Q: What is the target, and where does the binder sit?

A: It is a type III secretion system chaperone from Verrucomicrobium, possibly just one domain. The binder, a nanobody, sits on a mostly helical surface with adjoining strands and loops.

Q: The target sequence is: MTDSLSETVDAVCEEVGLSRPAPDGAGNFAFEVDGVPLRLSRIQDGKIVFAGIIGLADDLAQIRRQPLGVLLSDCLVLSGARFSKLATAESLCFEPGTRELFLWRRFDGELRSVSDGLAAIESLLNETSFWRQWLGAN

The starting nanobody is: QVQLVESGGGLVRTGGSLRLSCAASGSFLSTRPVKWYRQAPGLQREWIATIFIGAPDQYASSVEGRFTGSRENEETVYLYLNNLEPEDTAVYYCEVYSYLRSKSYWGQGTQVTVSS

The two are predicted to dock like this:
Amino acid sequence: MTDSLSETVDAVCEEVGLSRPAPDGAGNFAFEVDGVPLRLSRIQDGKIVFAGIIGLADDLAQIRRQPLGVLLSDCLVLSGARFSKLATAESLCFEPGTRELFLWRRFDGELRSVSDGLAAIESLLNETSFWRQWLGAN
Amino acid sequence: QVQLVESGGGLVRTGGSLRLSCAASGSFLSTRPVKWYRQAPGLQREWIATIFIGAPDQYASSVEGRFTGSRENEETVYLYLNNLEPEDTAVYYCEVYSYLRSKSYWGQGTQVTVSS
């Protein structure tokens, strides 16, 4: 079976003119497209996760001069308001261990095609860059 | 090949209004923020608005309260210019960025001229 994660990484890097990153010890990839950090991973049961990193939540709260709880509440309100206008597959998440705010999307196994992988990455880039711009992370 | 086309510019008197359009085929505009810029003669191109999808739009202080963006269909983004002043005279451009092509797409521009 062809490894659709590696194929998608290859295709993204070719499209954007990046050198292919080496996977980590677990076979995961981390790289940036025009300053937007991405992480592409395998998890248990052969599932694939694409994530776009918005930023460290504490830093974002400091930039916006507000407590973390208010930042997260504002993000949830905006996410809900956007749902009526924009159907996306990504979920907004906060990771308490790393304190990162990020978007992620899961696939139940190998991607159907490289084309589907590229489309998923472009959607993730658009949405992650929106959140980074809106929160002042750039 | 994606092409952006601005339209709706023209000559108006001070206090007048215009509606600018930025158009592209397919879902190119409906999946991305659209930025508006303007360039007055002899000046640098300046950002004036970012029209998001499902989030509050952003405006430069020089136009806030007078200019309003709108998304009325998948292929067109509008910028309503109200209470125009002579210093709003410029060529207006829309811009969209593609991450996978690492490239900004610009229209050819539409001229707005505000007479006193």

How should I read the results?

A: All structures and outcomes here come from prediction, not measurement, and real binding may differ. Each step is compared with the parent sequence, the best design so far. Substituted positions are the nanobody's, numbered sequentially, and the residues they touch are the target's.

Q: Step one combines p.Arg32Tyr in CDR1 with p.Tyr97Arg and p.Tyr99Trp in CDR3. Arg32 forms a salt bridge with Glu122, Tyr97 hydrogen-bonds to Asp34, and Tyr99 to Ser129. Is binding tighter or looser?

A: Looser, by prediction. No reliable pose emerges, so the cause is unclear, although all three polar links are put at risk.

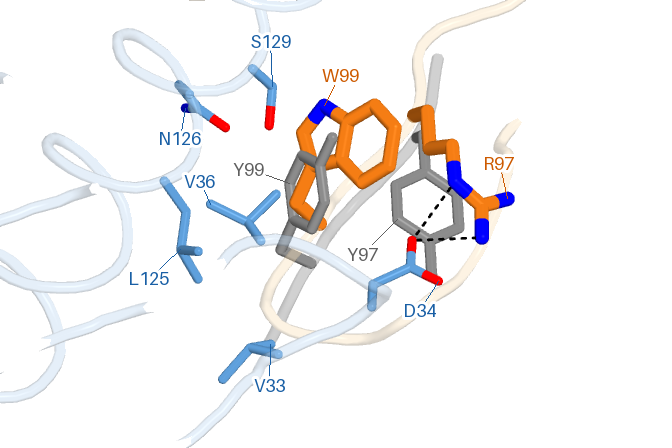
Substitutions p.Tyr99Trp and p.Tyr97Arg near Asp34 and Ser129, with old side chains gray, new ones orange and target residues blue. In every panel, a dashed line is a polar contact in that particular model; the text follows the consensus of the predictions, so the two can differ.

Q: Suppose p.Thr31Tyr and p.Ser98Val are introduced. Thr31 has a backbone hydrogen bond to Asn126, and Ser98 grazes Glu122. What happens?

A: Predicted binding improves greatly, and both are kept. Tyr31 trades that bond for packing against Ala87, Thr88 and Ser123, while Val98 still only grazes Glu122. The nanobody's Tyr99 and Leu100 gain backbone hydrogen bonds to Glu122, suggesting a better-seated CDR3.

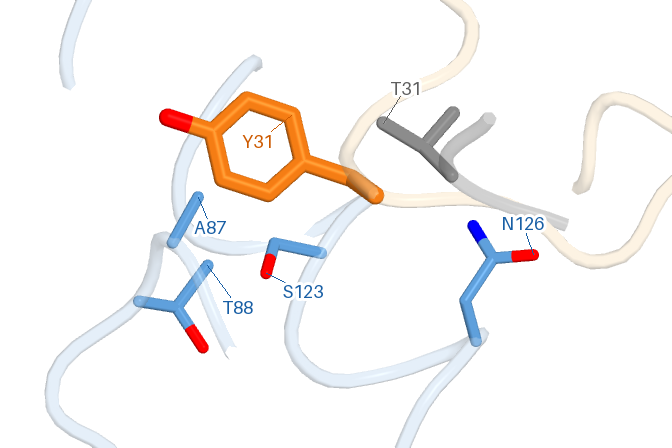
Substitution p.Thr31Tyr with target Ala87, Thr88, Ser123 and Asn126.

Q: In CDR2, Phe52 rests on Phe130, and Gly54 skims Leu78, Ala81, Arg82 and Lys85. How would p.Phe52Lys with p.Gly54Trp fare?

A: Far worse than the parent sequence in the prediction, with no dependable pose. Lysine may be a poor partner for Phe130's ring, but tryptophan's share is unknown.

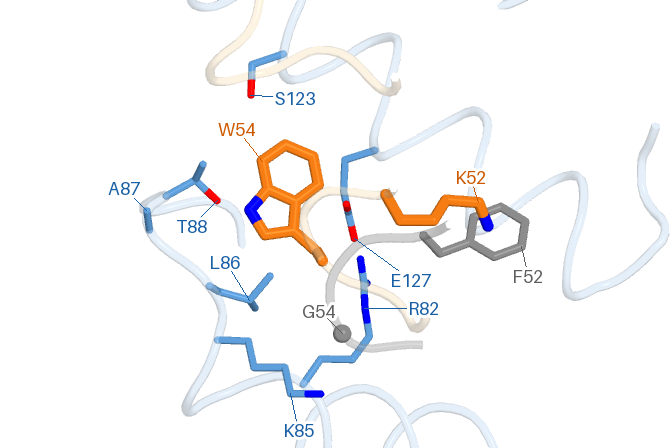
Substitutions p.Gly54Trp and p.Phe52Lys near target Arg82, Lys85, Leu86 and Glu127.

Q: Ser30 brushes Ala87, and Pro33 lies against Asn126. Do p.Ser30Gly and p.Pro33Ser improve binding?

A: No, predicted binding is on a par, and the parent sequence stays. Gly30 remains peripheral, Ser33 makes no lasting contact, and the nanobody's Leu100 picks up Ile121. Neither original side chain seems essential.

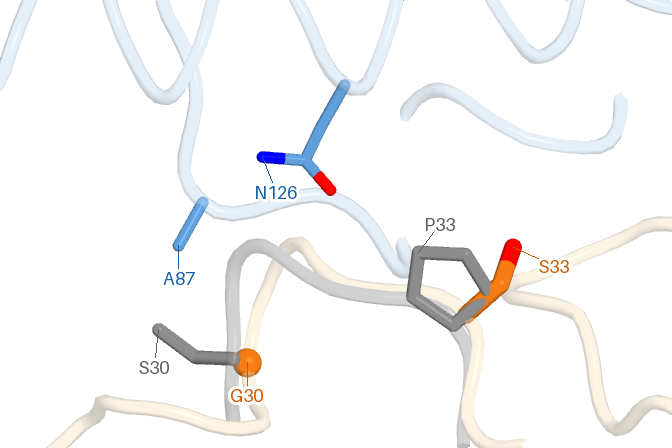
Substitutions p.Ser30Gly and p.Pro33Ser with target Ala87 and Asn126.

Q: Next, p.Pro33Leu replaces that same proline, and p.Ser102Pro a serine just reaching Asp34. Tighter or looser?

A: Looser, as modelled. Leu33 only brushes Gln133, and Pro102 has no stable contact. The nanobody's Tyr99 gains Val33 but loses Asn126 and its backbone bond to Glu122, perhaps because proline constrains CDR3.

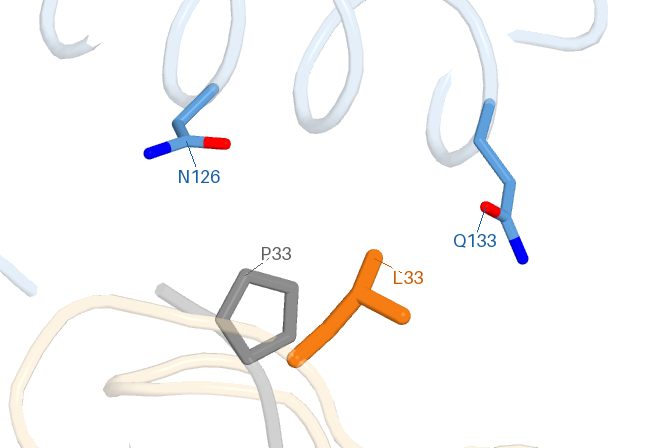
Substitution p.Pro33Leu with target Asn126 and Gln133.

Q: Suppose p.Phe52Tyr and p.Ser102Arg go in, where the old residues lie on Phe130 and beside Asp34, respectively. What follows?

A: Binding is expected to improve, and both carry forward. Tyr52 keeps Phe130 and adds a hydrogen bond to Gln133. Arg102 forms a salt bridge with Asp34, lies against Val16 and hydrogen-bonds to its backbone. Either could help, since both supply polar partners.

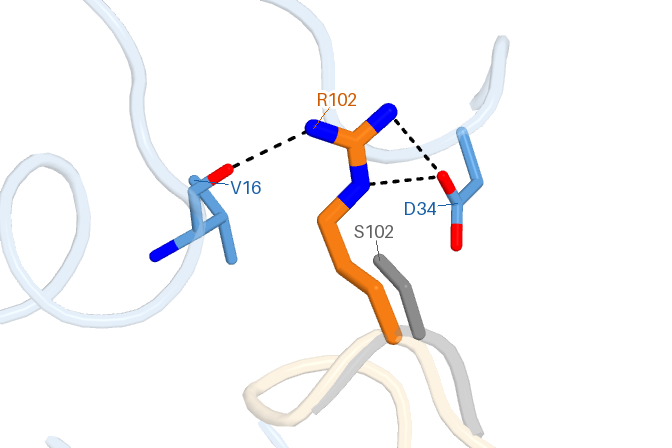
Substitution p.Ser102Arg with target Val16 and Asp34.

Q: Ala55 touches Phe130, Gln58 grazes Gln133, and Tyr99 nestles among Asp34, Leu125, Asn126 and Ser129. How would p.Ala55Leu, p.Gln58His and p.Tyr99Asp fare?

A: Much worse, by prediction, and without a trustworthy pose. Repulsion between the new aspartate and the target's Asp34 is plausible, though not isolated.

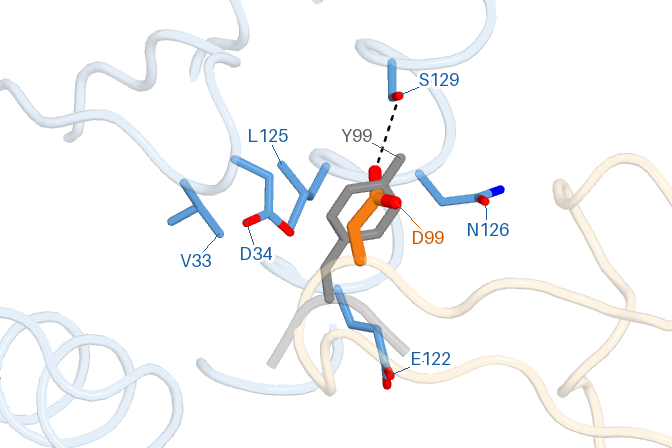
Substitution p.Tyr99Asp near target Asp34, Glu122, Leu125 and Ser129.

Q: Consider p.Tyr99Arg with p.Leu100Val. Tyr99 hydrogen-bonds to Ser129, and Leu100 contacts Val12, Leu118 and Glu122. Is binding improved?

A: No, predicted binding declines sharply. Arg99 pairs with Asp34 and hydrogen-bonds to Asn126, but the nanobody's Arg102 loses its own bridge to Asp34. Val100 touches Glu15 and Glu122 while losing Val12 and Leu118, so it may be too short for that hydrophobic patch.

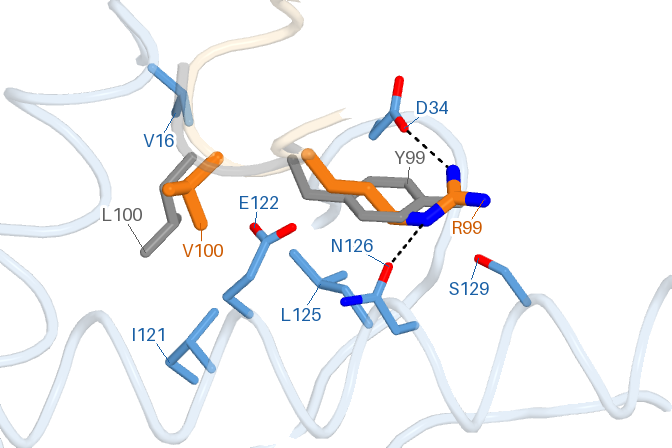
Substitutions p.Tyr99Arg and p.Leu100Val near target Asp34, Glu122, Leu125 and Asn126.

Q: Gly54 lies lightly against Arg82 and its neighbours, and Ala55 against Phe130. Do p.Gly54Asp and p.Ala55Phe tighten or loosen binding?

A: They loosen it greatly in the model. Asp54 forms a salt bridge with Arg82 but approaches the like-charged Glu127. Phe55 contacts Leu78, Arg82 and Phe130, while the nanobody's Ile53 and Pro56 lose contacts. Repulsion or crowding could outweigh the gains.

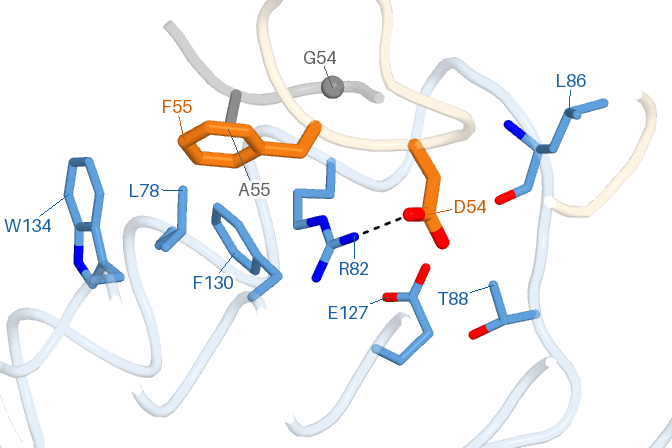
Substitutions p.Gly54Asp and p.Ala55Phe near target Leu78, Arg82, Glu127 and Phe130.

Q: Suppose p.Ala55Gly accompanies p.Tyr99Arg, removing the methyl on Phe130 and the ring beside Asp34. What happens?

A: Predicted binding improves, and both join the parent sequence. Gly55 makes a backbone hydrogen bond to Arg82. Arg99 forms a salt bridge with Asp34 and hydrogen-bonds to Asn126 and Ser129, while the nanobody's Tyr31 gains Ala119, Glu122 and Asn126. Arginine evidently can fit here, which casts suspicion on Val100 in the earlier pairing.

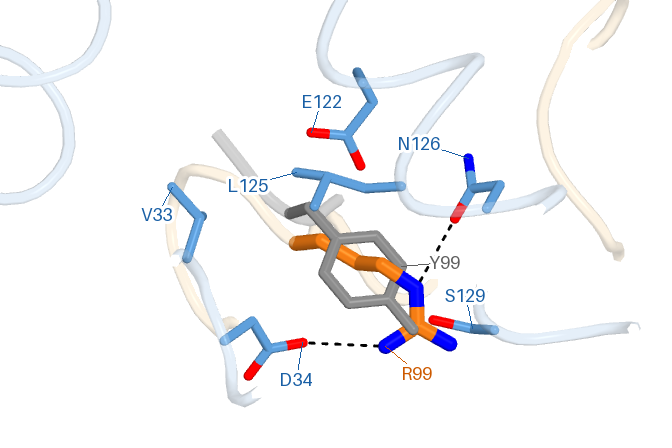
Substitution p.Tyr99Arg with target Asp34, Leu125, Asn126 and Ser129.

Q: Tyr52 hydrogen-bonds to Gln133 and Tyr97 to Asp34, while Arg101 forms a salt bridge with Glu15. How would p.Tyr52Ile, p.Tyr97Phe and p.Arg101His fare?

A: Far worse, according to the prediction. Ile52 keeps Phe130, but all three polar links vanish, with Phe97 and His101 hardly reaching the target. Their combined loss probably explains the drop.

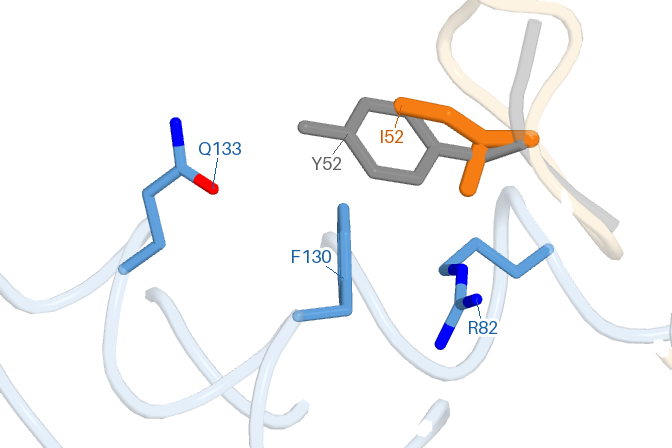
Substitution p.Tyr52Ile with target Arg82, Phe130 and Gln133.

Q: Tyr31 now covers Ala119, Glu122 and Ser123, and Val98 skims Glu122. Does reverting with p.Tyr31Thr and p.Val98Ser improve binding?

A: No, computed binding declines. Thr31 keeps the same partners, and Ser98 even adds a hydrogen bond to Glu122, so the contacts do not explain it. The result does agree with the pair's earlier benefit.

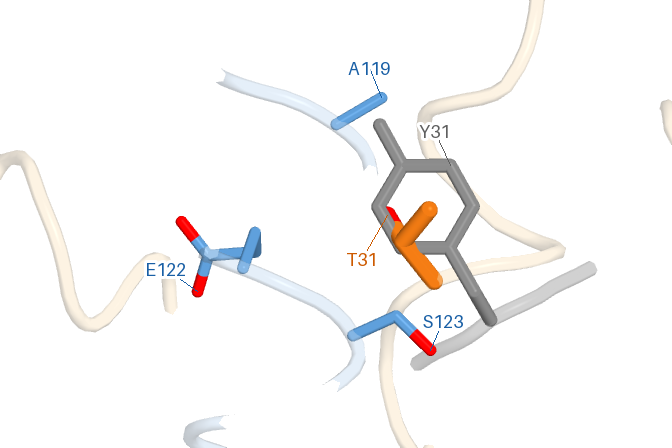
Substitution p.Tyr31Thr with target Ala119, Glu122 and Ser123.

Q: Pro33 rests on Asn126, and Arg99 bonds to Asp34, Asn126 and Ser129. Is binding tighter or looser with p.Pro33His and p.Arg99Leu?

A: Much looser, as predicted. His33 hydrogen-bonds to Asn126, while the nanobody's Tyr31 loses its bond there. Leu99 preserves the packing but cannot make arginine's salt bridge or side-chain hydrogen bonds, which is probably the main cost.

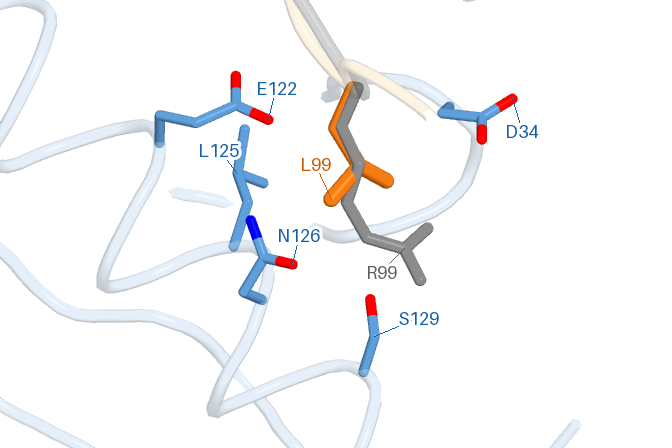
Substitution p.Arg99Leu with target Asp34, Leu125, Asn126 and Ser129.

Q: Suppose we take p.Pro56Val, p.Val98Tyr and p.Arg99His. Pro56 contacts Leu78 and Phe130, Val98 grazes Glu122, and Arg99 pairs with Asp34. What then?

A: Binding is expected to weaken. Val56 loses Phe130, Tyr98 leans on Glu122, and the nanobody's Gly55 releases Arg82. His99 hydrogen-bonds to Asp34 and Asn126 but lacks the salt bridge and the Ser129 bond. Losses in either loop could be responsible.

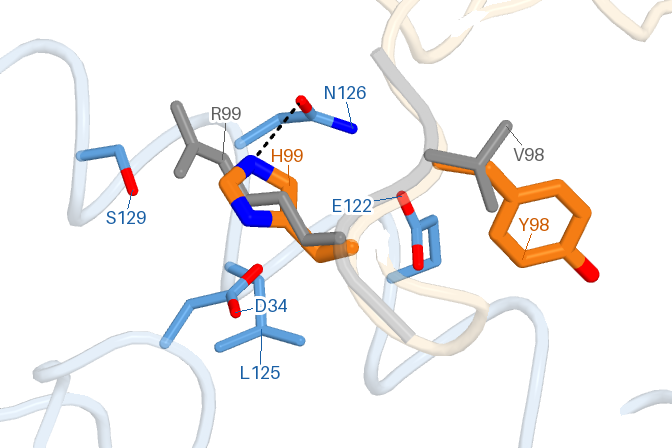
Substitutions p.Arg99His and p.Val98Tyr near target Asp34, Glu122, Asn126 and Ser129.

Q: Arg32 lies against Glu122, Ile53 against Leu86 and Glu127, and Gly54 just meets Arg82, Lys85 and Leu86. How would p.Arg32His, p.Ile53Val and p.Gly54Tyr fare?

A: Better, in the prediction, and all three are kept. His32 hydrogen-bonds to Glu122, and Val53 largely withdraws. Tyr54 spreads across Arg82, Lys85, Leu86 and Glu127 and hydrogen-bonds to the backbone of Ala87. An uncharged ring plausibly suits this patch of mixed charge, though its contribution is not isolated.

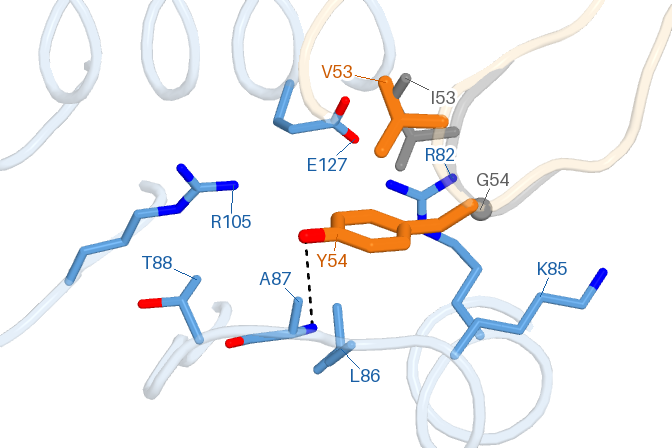
Substitutions p.Gly54Tyr and p.Ile53Val near target Arg82, Lys85, Leu86, Ala87 and Glu127.

Q: Tyr31 covers Ala119, Glu122 and Ser123, and Tyr97 hydrogen-bonds to Asp34. Do p.Tyr31Pro and p.Tyr97Gln improve binding?

A: No, predicted binding falls steeply. Pro31 retains only the backbone bond to Asn126, and Gln97 scarcely reaches Asp34 or Glu122. Losing both rings' packing and the bond to Asp34 is the likely reason.

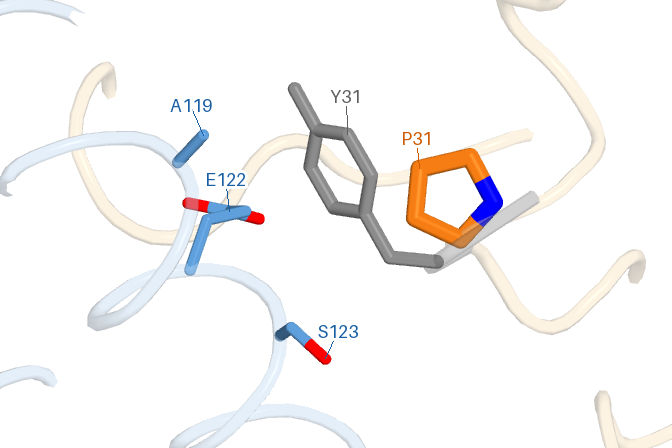
Substitution p.Tyr31Pro with target Ala119, Glu122 and Ser123.

Q: Which design is best overall?

A: The one from step fifteen, predicted to bind far better than the start, with a confidently modelled interface. It carries p.Thr31Tyr, p.Arg32His, p.Phe52Tyr, p.Ile53Val, p.Gly54Tyr, p.Ala55Gly, p.Ser98Val, p.Tyr99Arg and p.Ser102Arg.

Its sequence is: QVQLVESGGGLVRTGGSLRLSCAASGSFLSYHPVKWYRQAPGLQREWIATIYVYGPDQYASSVEGRFTGSRENEETVYLYLNNLEPEDTAVYYCEVYVRLRRKSYWGQGTQVTVSS

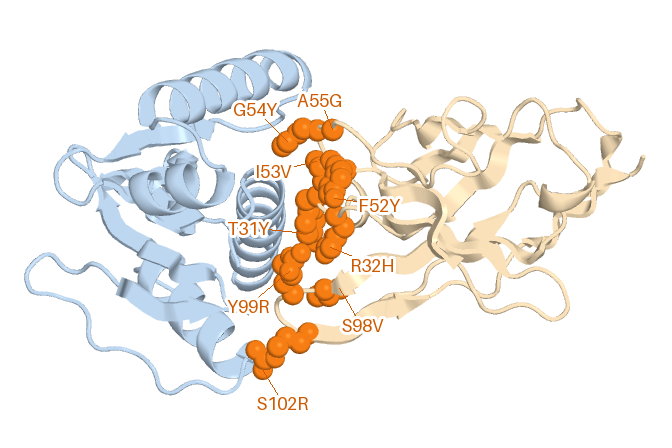
The whole final complex, with the target pale blue, the nanobody pale orange and side chains that differ from the start as orange spheres.

Q: What does this target want from a binder?

A: In CDR3, the predictions favor hydrogen-bond donors and positive charge facing the target's acids: Tyr97 and Arg99 at Asp34, and Arg101 at Glu15. Arg102 arrives with a gain, but its contacts do not persist in the final model. Position 100 appears to need leucine's reach toward Val12, Leu118, Ile121 and Leu125.

In CDR1 and CDR2, they favor Tyr31 along the helix bearing Glu122, a hydrogen-bonding residue at 32, an aromatic ring at 52 on Phe130, Tyr54 by Leu86, and Gly55 beside Arg82.

They disfavor designs with aspartate at 54 or 99, bulk at 55, a shorter side chain at 100, or no tyrosine at 97. Since substitutions always come in groups, these preferences remain inferences.